# Designing a Minibinder against a Cyanophyceae Response Regulator

The target is a two-component response regulator from Cyanophyceae.

Target sequence: MTRKVLVIDDSRVIRMRVKDMMPQEGLELLEARDGVEGMKMIRQHQPNLILLDFILPRKGGWDIFQEIQQDAHLHTTALVVMSGRKEEVVEKIPEPFAYFAFVSKPFEKAELFEAIRLATRFAGERLKRQQVAPTPTPVSADVEARVQALEAQVAQLRGELQSLRTWIQERLGG

Starting minibinder, the first template: SISKEQLKRRYEILEKVAKEYGIDVEEAKNNFFNIAGIFVFDPDQTDEEVEEDIREFLEILSDNN

Computed backbone of the complex, before any changes:
């Protein structure tokens, strides 16, 4: 079965470079020139890999990323975010990145493929979590409970930080 | 482009590693091709590099087995 790779970037030069870097067989490269077209193609084609420019016309990469995370059918889709301005990505999504891999533009094939490898590992981790219903084992059940408790604590702290950021922004913005 | 022989060797590597990790071979094929299949088709990588990619991915699914 042919694997689908979607590149979402308004630069024709970038889309051509990605095409030149991809294997010529076994893959179908899909292209989108803006975020609205990109999201439409994601829904229509369910690609295996998305190469997402963070700064896009019409619908930005941040908005597309949020939609990808919310769609269970995209849970195992590998995601690479591309940007010439990493600071804009980090402003929205603090490091370390855990859902997607990042590659700075301009990039060579080696840099792109290393990012794809990391994105693949993240997607594999999401697949593993989806496949395993919680079934305690005698030894690992305690470790799993500890990990889940820490994950909940991290989520709670992130929520508290977001509330604090909102409170600060409201006071500074008037 | 990738040769038929190189592609066959890469499928054989996937089957070998799946067996080593105790993963059903058909499940390993489906999951790896759905998520990481791009590496199987890349003629610019060596079979050894592709084997490393397969091992890293299947190790995640094996849960330390």
């Amino acid at each position: 079965m042919t694997r689908k790779v979607l590149v979402i970037d308004d630069s024709r030069v970038i889309r051509m470079r990605v095409k030149d870097m991809m294997p010529q067989e076994g893959l179908e490269l899909l292209e989108a020139r803006d975020g609205v077209e990109g999201m439409k193609m994601i829904r229509q084609h369910q690609p295996n890999l998305i190469l997402l420019d963070f700064i896009l016309p019409r619908k930005g990469g941040w908005d597309i990323f949020q939609e990808i995370q919310q769609d269970a059918h995209l849970h195992t889709t590998a995601l690479v975010v591309m940007s010439g301005r990493k600071e804009e990505v980090v402003e929205k999504i603090p490091e370390p990145f855990a859902y997607f891999a990042f590659v700075s533009k301009p990039f060579e094939k080696a840099e792109l493929f290393e990012a794809i490898r990391l994105a693949t590992r993240f997607a594999g981790e999401r697949l593993k979590r989806q496949q395993v219903a919680p079934t305690p084992t005698p030894v690992s059940a305690d470790v799993e409970a500890r990990v889940q408790a820490l994950e909940a604590q991290v989520a709670q702290l992130r929520g508290e930080l977001q509330s604090l950021r909102t409170w600060i922004q409201e006071r500074l913005g008037g | 482009s990738i040769s038929k022989e190189q592609l066959k060797r890469r499928y054989e590597i996937l089957e070998k590693v799946a067996k080593e990790y105790g993963i059903d071979v058909e499940e390993a094929k489906n999951n790896f091709f759905n998520i990481a299949g791009i590496f199987v088709f890349d003629p610019d990588q060596t079979d050894e590099e592709v084997e490393e990619d397969i091992r890293e991915f299947l190790e995640i699914l094996s849960d330390n087995n």

Every structure and binding outcome here is a computed estimate, and only experiments could confirm it.

## Helix 2, helix 1 and the loop after F41

The first candidate carries A36→S + Q45→M. In the template, A36 on helix 2 packs against target T120, and Q45, in the loop that follows, hydrogen-bonds to target R117. The predicted affinity conferred by A36→S + Q45→M trails that of the template, which stays in place. S36 still packs against T120, but M45 only grazes R117, and I38 loses its packing on target M22 and I116. Methionine's nonpolar side chain probably cannot replace the glutamine's hydrogen bond, though the pair does not separate the two mutations.

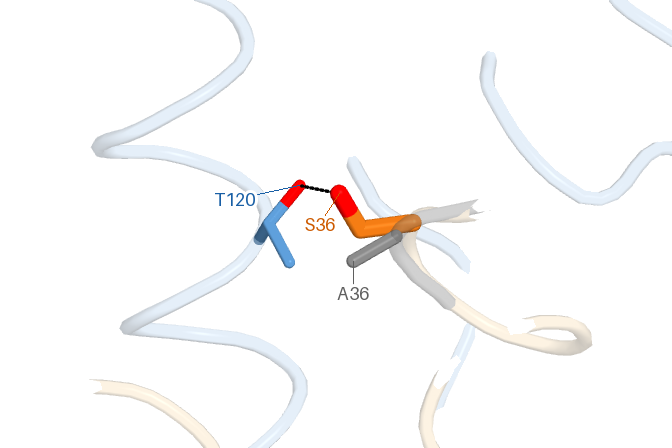
Close-up of A36→S, with the old side chain gray, the new one orange and the target's T120 blue. Dashes in these pictures mark polar contacts in a single prediction; the text counts only contacts that most of the models share.

Consider K16→R, on helix 1. K16 has no steady contact with the target. Relative to the template, the predicted affinity of this binder is neither raised nor lowered, so the template is kept. R16 makes no steady contact either. Swapping one positive side chain for another away from the interface would be expected to matter little.

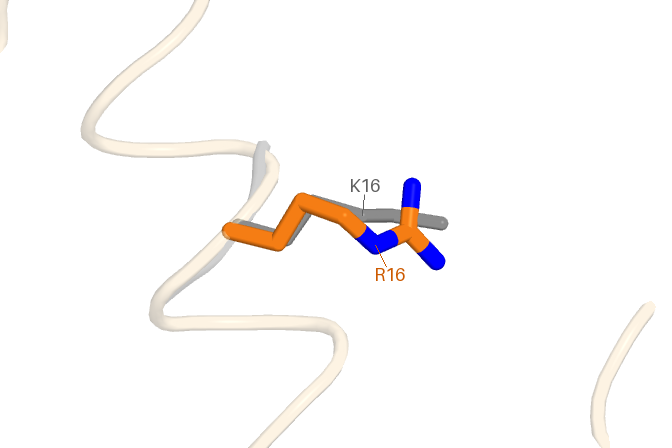
Close-up of K16→R, where no target residue is close enough to be drawn.

The next candidate combines F33→L + I38→E, both on helix 2. F33 packs on target R3 and hydrogen-bonds to it through its backbone. I38 sits among target M22, P23, L27, F113 and I116. Basically, F33→L + I38→E pushes predicted binding sharply downward, and the template stands. The model gives no reliable pose, so no new contacts can be read. A likely contributor is the glutamate, which puts a charge among mostly nonpolar target side chains.

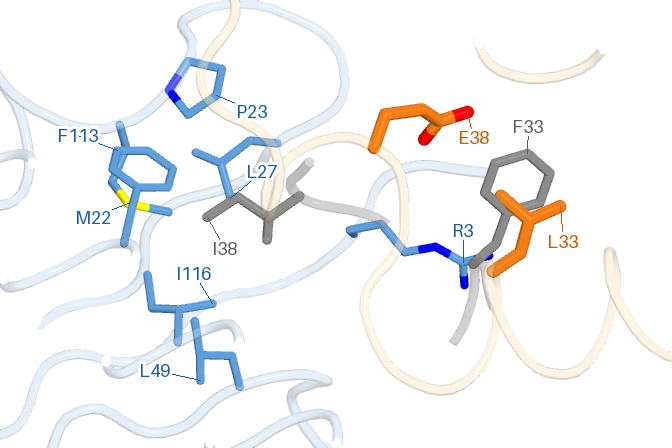
Close-up of F33→L and I38→E, with target residues R3, M22, P23, L27, L49, F113 and I116.

## The first loop and helix 3

Here the mutations are I2→K + I60→Y. I2, in the first loop, only brushes target E25, while I60 on helix 3 packs on target R121, G124 and E125. The affinity conferred by I2→K + I60→Y is predicted to trail that of the template, which is retained. K2 has no steady contact. Y60 packs on E125 and K128 and gains a backbone hydrogen bond to K128, but the whole pose shifts: E27 loses its hydrogen bond to target Q131, and I38 its packing on M22 and P23. Tyrosine may simply be too large for the place isoleucine filled.

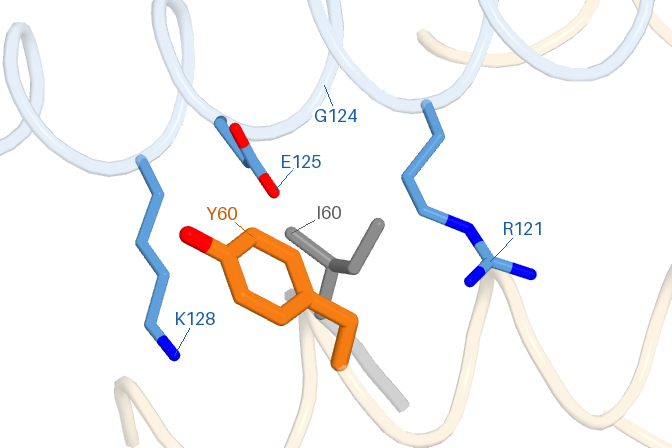
Close-up of I60→Y, with target residues R121, G124, E125 and K128.

Consider D42→Y + I60→D. D42, in the loop after helix 2, forms a salt bridge with target K109 and packs on F113; I60 makes the helix 3 contacts just described. Relative to the template, the computed affinity of this binder is lowered by a large margin, and the template does not change. No dependable pose emerges. Tyrosine lacks the negative charge that pairs with K109, which may explain part of the loss, but I60→D could contribute too.

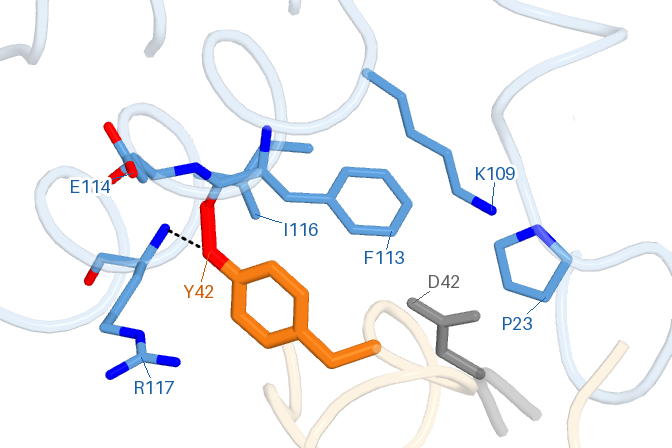
Close-up of D42→Y, with target residues P23, K109, F113, E114, I116 and R117.

## Position 41 and the end of helix 3

F41→Y comes alone. F41, at the end of helix 2, packs on target P23, E25 and G26. Basically, F41→Y pushes predicted binding nowhere, and the template still has F41. Y41 keeps all three contacts and adds target R3. D53 now packs on R117, while I38 loses I116. The two side chains share an aromatic ring of the same size, which probably accounts for the similar result.

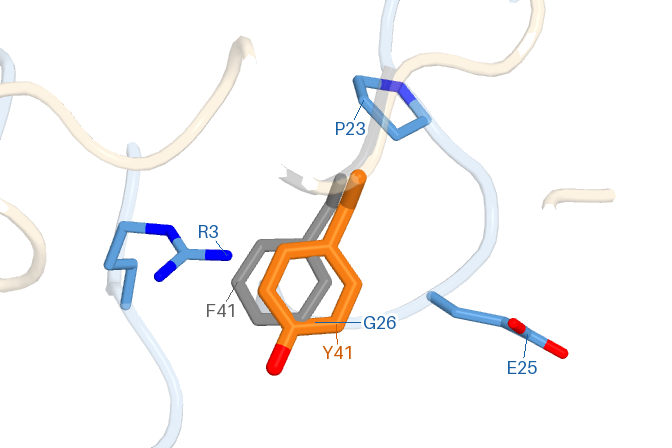
Close-up of F41→Y, with target residues R3, P23, E25 and G26.

The same mutation returns with a partner: F41→Y + L61→F. L61, near the end of helix 3, packs on target L127 and K128. The predicted affinity conferred by F41→Y + L61→F exceeds that of the template, so this candidate becomes the new template. Y41 keeps P23, E25 and G26, and F61 adds G124 to L127 and K128. I60 gains a backbone hydrogen bond to K128, while E27 loses Q131 and I35 loses target T76. Since F41→Y alone changes nothing, the gain points to L61→F, at least alongside Y41. The larger aromatic side chain likely covers more of the target.

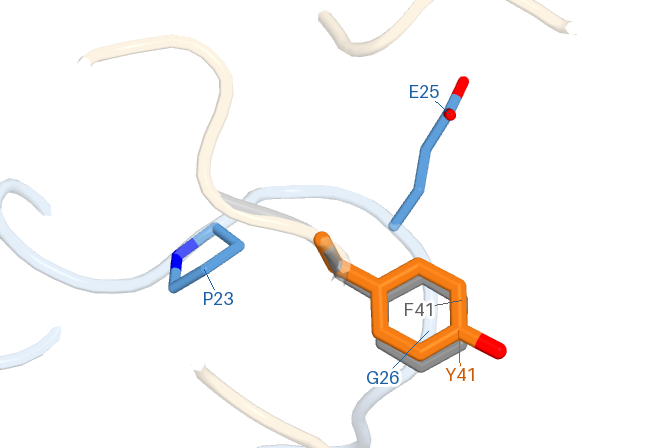
Close-up of F41→Y, with target residues P23, E25 and G26.

Consider S1→M + F61→L. S1 only grazes target E25, and F61 packs on G124, L127 and K128. Relative to the template, the predicted affinity of this binder is lowered, and the template holds. M1 touches E25 no better. L61 packs on L127 alone, with a backbone hydrogen bond to K128; E27 recovers its hydrogen bond to Q131, but I60 no longer packs on K128. The smaller side chain at 61 is the likelier cause, though S1→M is not tested separately.

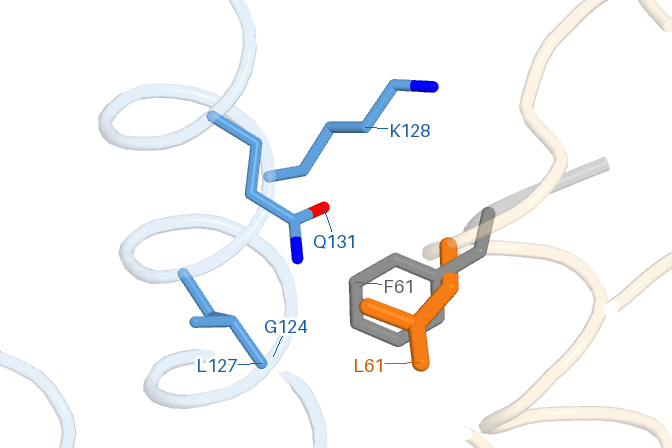
Close-up of F61→L, with target residues G124, L127, K128 and Q131.

Next come Y41→S + F61→V. Y41 packs on P23, E25 and G26, and F61 on G124, L127 and K128. Basically, Y41→S + F61→V pushes modelled binding far downward, leaving the template as it was. S41 hardly reaches P23 and E25, V61 hardly reaches L127, and I60 loses both its packing on K128 and its backbone hydrogen bond there. Both replacements are much smaller, which fits the lost contacts.

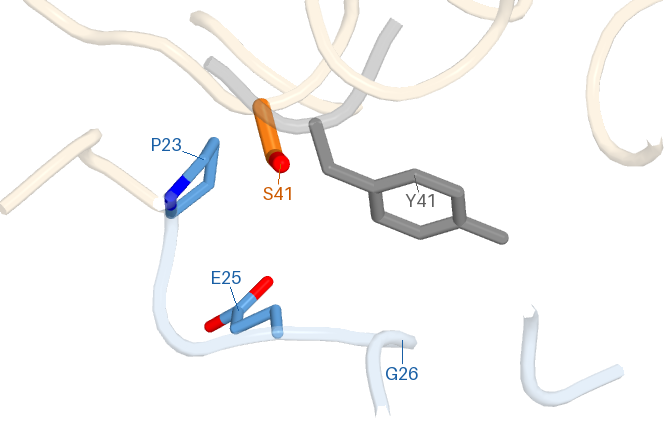
Close-up of Y41→S, with target residues P23, E25 and G26.

## The acidic loop and the middle of helix 2

This candidate carries F39→W + D44→W. F39 on helix 2 packs on target F113, I116 and R117, and D44 in the loop forms a salt bridge with K109. The affinity conferred by F39→W + D44→W is predicted to trail that of the template by a wide margin, and the template remains. W39 packs on R117 and T120 instead, losing F113 and I116. W44 packs on K109 and F113. Elsewhere, A36 loses T120, and I38 loses P23 and L27. One plausible cost is that tryptophan has no charge with which to pair with K109.

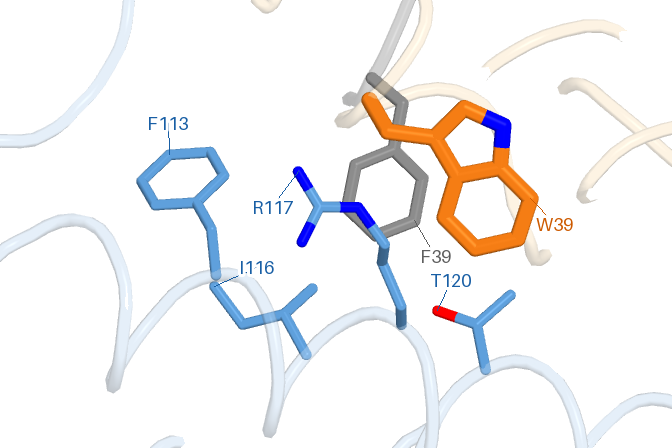
Close-up of F39→W, with target residues F113, I116, R117 and T120.

Consider A36→R + D42→Y. A36 packs on T120; D42 holds its salt bridge with K109 and packs on F113. Relative to the template, the expected affinity of this binder is lowered greatly, so the template carries on. Again the prediction offers no pose to trust. Arginine is far larger than alanine, a probable problem at a position that packs closely, but the loss cannot be divided between the two mutations.

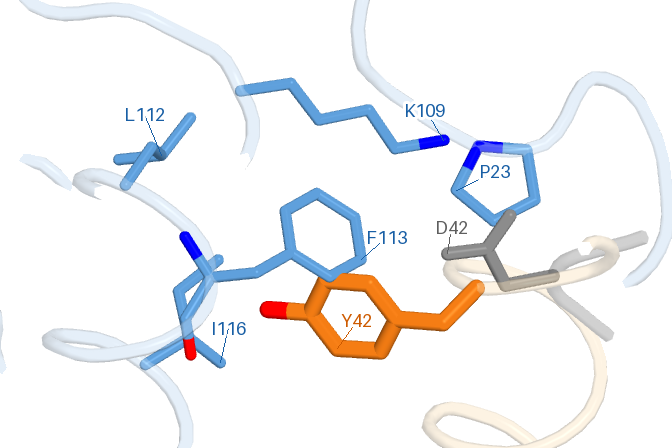
Close-up of D42→Y, the variant laid onto the earlier design's pose, with target residues P23, K109, L112, F113 and I116.

D42 changes again in D42→N + E56→D. E56, on helix 3, makes a backbone hydrogen bond to target R121. Basically, D42→N + E56→D pushes predicted binding steeply downward, and the template is unchanged. The pose is too uncertain to interpret. Asparagine is close to aspartate in size but neutral, so losing the charge opposite K109 may matter; the part played by E56→D stays open.

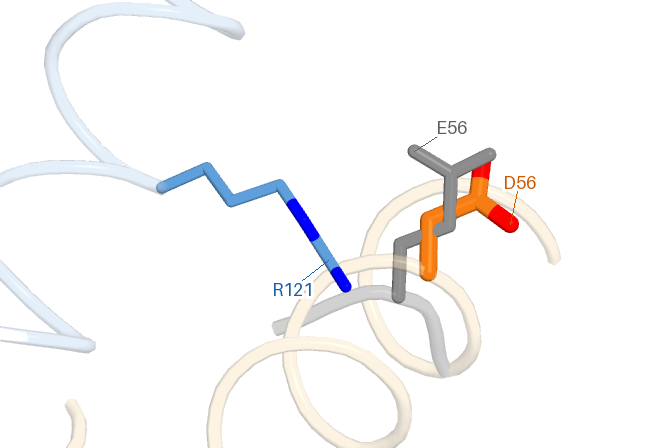
Close-up of E56→D, the variant laid onto the earlier design's pose, with target residue R121.

The next pair is Y41→L + F61→M, at two positions already met. Y41 packs on P23, E25 and G26, and F61 on G124, L127 and K128. The computed affinity conferred by Y41→L + F61→M trails that of the template heavily, and the template survives. L41 keeps P23 and G26 but not E25; M61 keeps only L127. Loss of the aromatic ring at 61 is one possible reason, but this pair cannot show which mutation costs more.

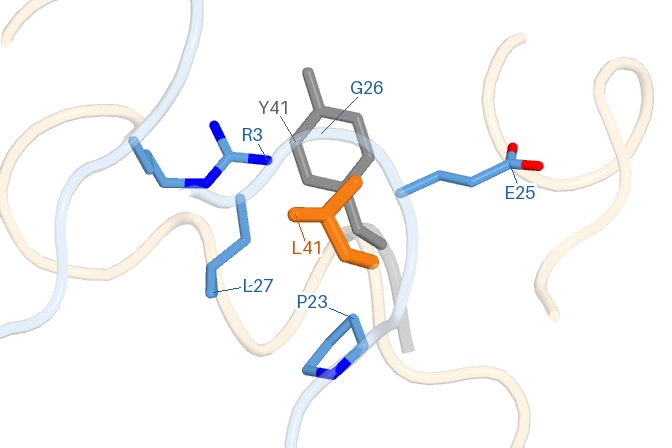
Close-up of Y41→L, with target residues R3, P23, E25, G26 and L27.

Consider A36→D + I38→W. A36 packs on T120, and I38 now packs on M22, P23 and L27. Relative to the template, the predicted affinity of this binder is lowered severely, and the template persists. No firm pose is available. Aspartate brings a charge to a spot held by a small nonpolar side chain, which may hurt, as may the bulk of tryptophan at 38.

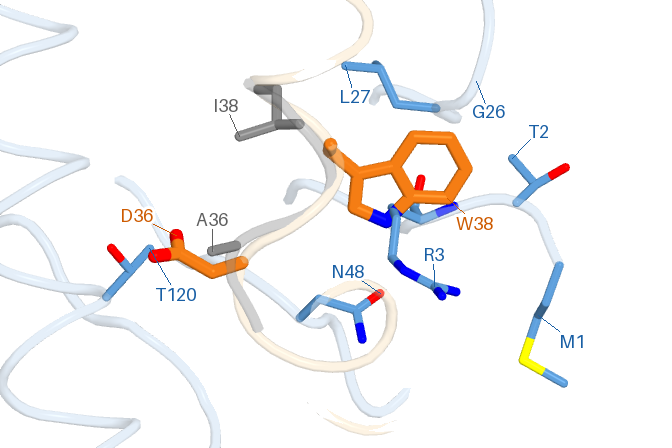
Close-up of A36→D and I38→W, the variant laid onto the earlier design's pose, with target residues M1, T2, R3, G26, L27, N48 and T120.

Then comes N31→L + F61→Y. N31 on helix 2 packs on L127, and F61 makes its usual contacts. Basically, N31→L + F61→Y pushes modelled binding far downward, so the template is not replaced. Yet L31 still packs on L127, and Y61 keeps all its partners and adds a side-chain hydrogen bond to the backbone of G124. N34 and I35 gain backbone hydrogen bonds to R3, while A36 loses T120 and F57 loses G124. These contacts do not explain so large a drop.

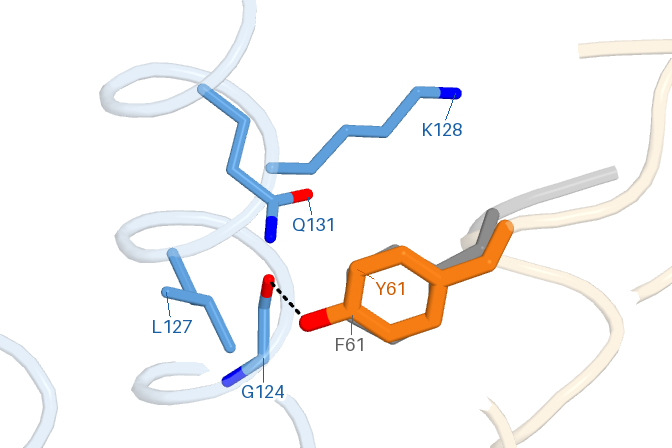
Close-up of F61→Y, with target residues G124, L127, K128 and Q131.

D42→E tests the loop position alone. D42 pairs with K109 and packs on F113. The predicted affinity conferred by D42→E trails that of the template, which is kept. E42 retains both the salt bridge and the packing, so the contact list shows no loss. Glutamate is longer than aspartate, and that extra length may fit less well.

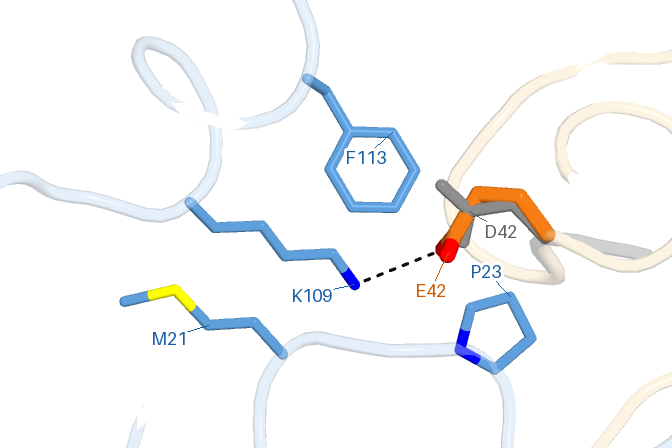
Close-up of D42→E, with target residues M21, P23, K109 and F113.

## The N-terminus, helix 3 and both ends of helix 2

Consider S1→K + Y41→D. S1 grazes E25, and Y41 packs on P23, E25 and G26. Relative to the template, the predicted affinity of this binder is lowered drastically, and the template stays put. The model settles on no clear pose. At 41, aspartate would bring a negative charge near target E25, a likely source of repulsion, though S1→K changes at the same time.

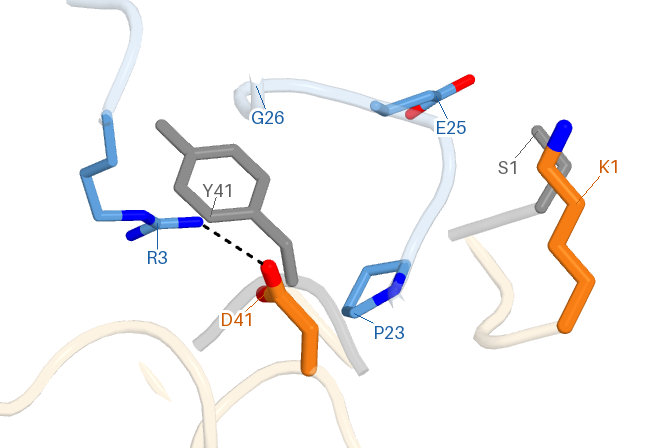
Close-up of S1→K and Y41→D, with target residues R3, P23, E25 and G26.

D53→R is a single mutation on helix 3. D53 forms a salt bridge with target R117. Basically, D53→R pushes predicted binding upward, and this candidate becomes the template. R53 packs on R117 despite the like charges, and E56 gains a salt bridge with that same arginine. The new pairing may compensate for the lost one, but the contacts do not fully explain a net gain.

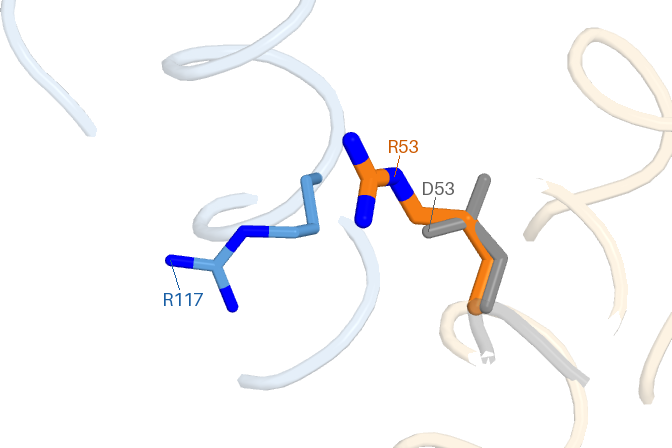
Close-up of D53→R, with target residue R117.

The template now gives way to F33→L + Y41→L for comparison. F33 makes a backbone hydrogen bond to R3, and Y41 packs on P23, E25 and G26. The affinity conferred by F33→L + Y41→L is predicted to exceed that of the template, and the pair is carried forward. L33 packs on target M1 in place of the bond to R3. L41 keeps P23 and G26 without E25, and I35 regains T76. Leucine's nonpolar side chain plausibly suits M1 and P23, but the two mutations are not separated.

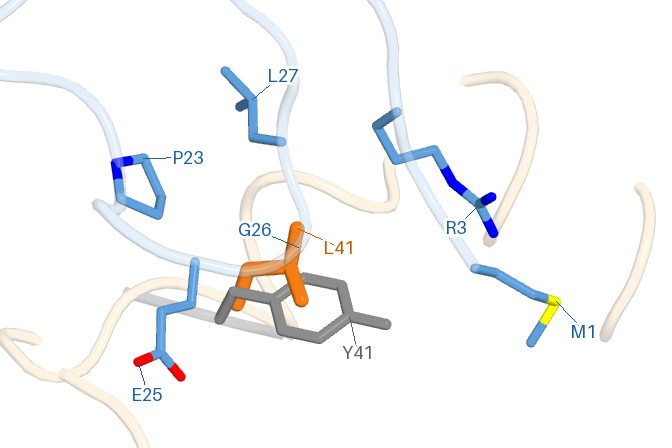
Close-up of Y41→L, with target residues M1, R3, P23, E25, G26 and L27.

This candidate is the overall best, with a predicted affinity far above that of the starting design. It differs from the start by F33→L, F41→L, D53→R and L61→F.

Final sequence: SISKEQLKRRYEILEKVAKEYGIDVEEAKNNFLNIAGIFVLDPDQTDEEVEERIREFLEIFSDNN

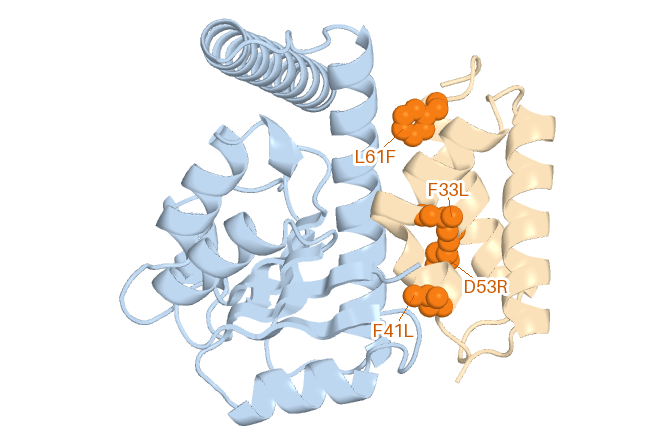
The whole final complex, with the target pale blue, the binder pale orange and the side chains that differ from the start shown as orange spheres.

## What this target wants from a binder

The predictions favor a nonpolar face on helix 2. I35, I38 and F39 pack on target residues such as M22, P23, F113, I116, T120 and L127, and A36 sits against T120. Candidates that place a charge at 36 or 38, or tryptophan at 38 or 39, all fall far behind, though always with a second mutation present.

In the loop, D42 and D44 both pair with target K109. Position 42 has the clearest lesson: even glutamate, tested alone, is predicted to be worse, so aspartate is the safe choice. Keeping D44 is sensible but less firmly supported.

On helix 3, position 61 favors phenylalanine, which covers G124, L127 and K128; leucine, valine, methionine and tyrosine all appear in weaker candidates, each with a partner mutation. I60 is best left alone. Near target R117, arginine at 53 works alongside E56, a reminder that one like-charged contact need not decide the outcome.

Position 41 is more tolerant. Phenylalanine and tyrosine are predicted to be equivalent, and leucine appears in both a poor candidate and the best one, so its effect depends on its partners or on the template. Serine and aspartate there are best avoided, as far as paired mutations can show.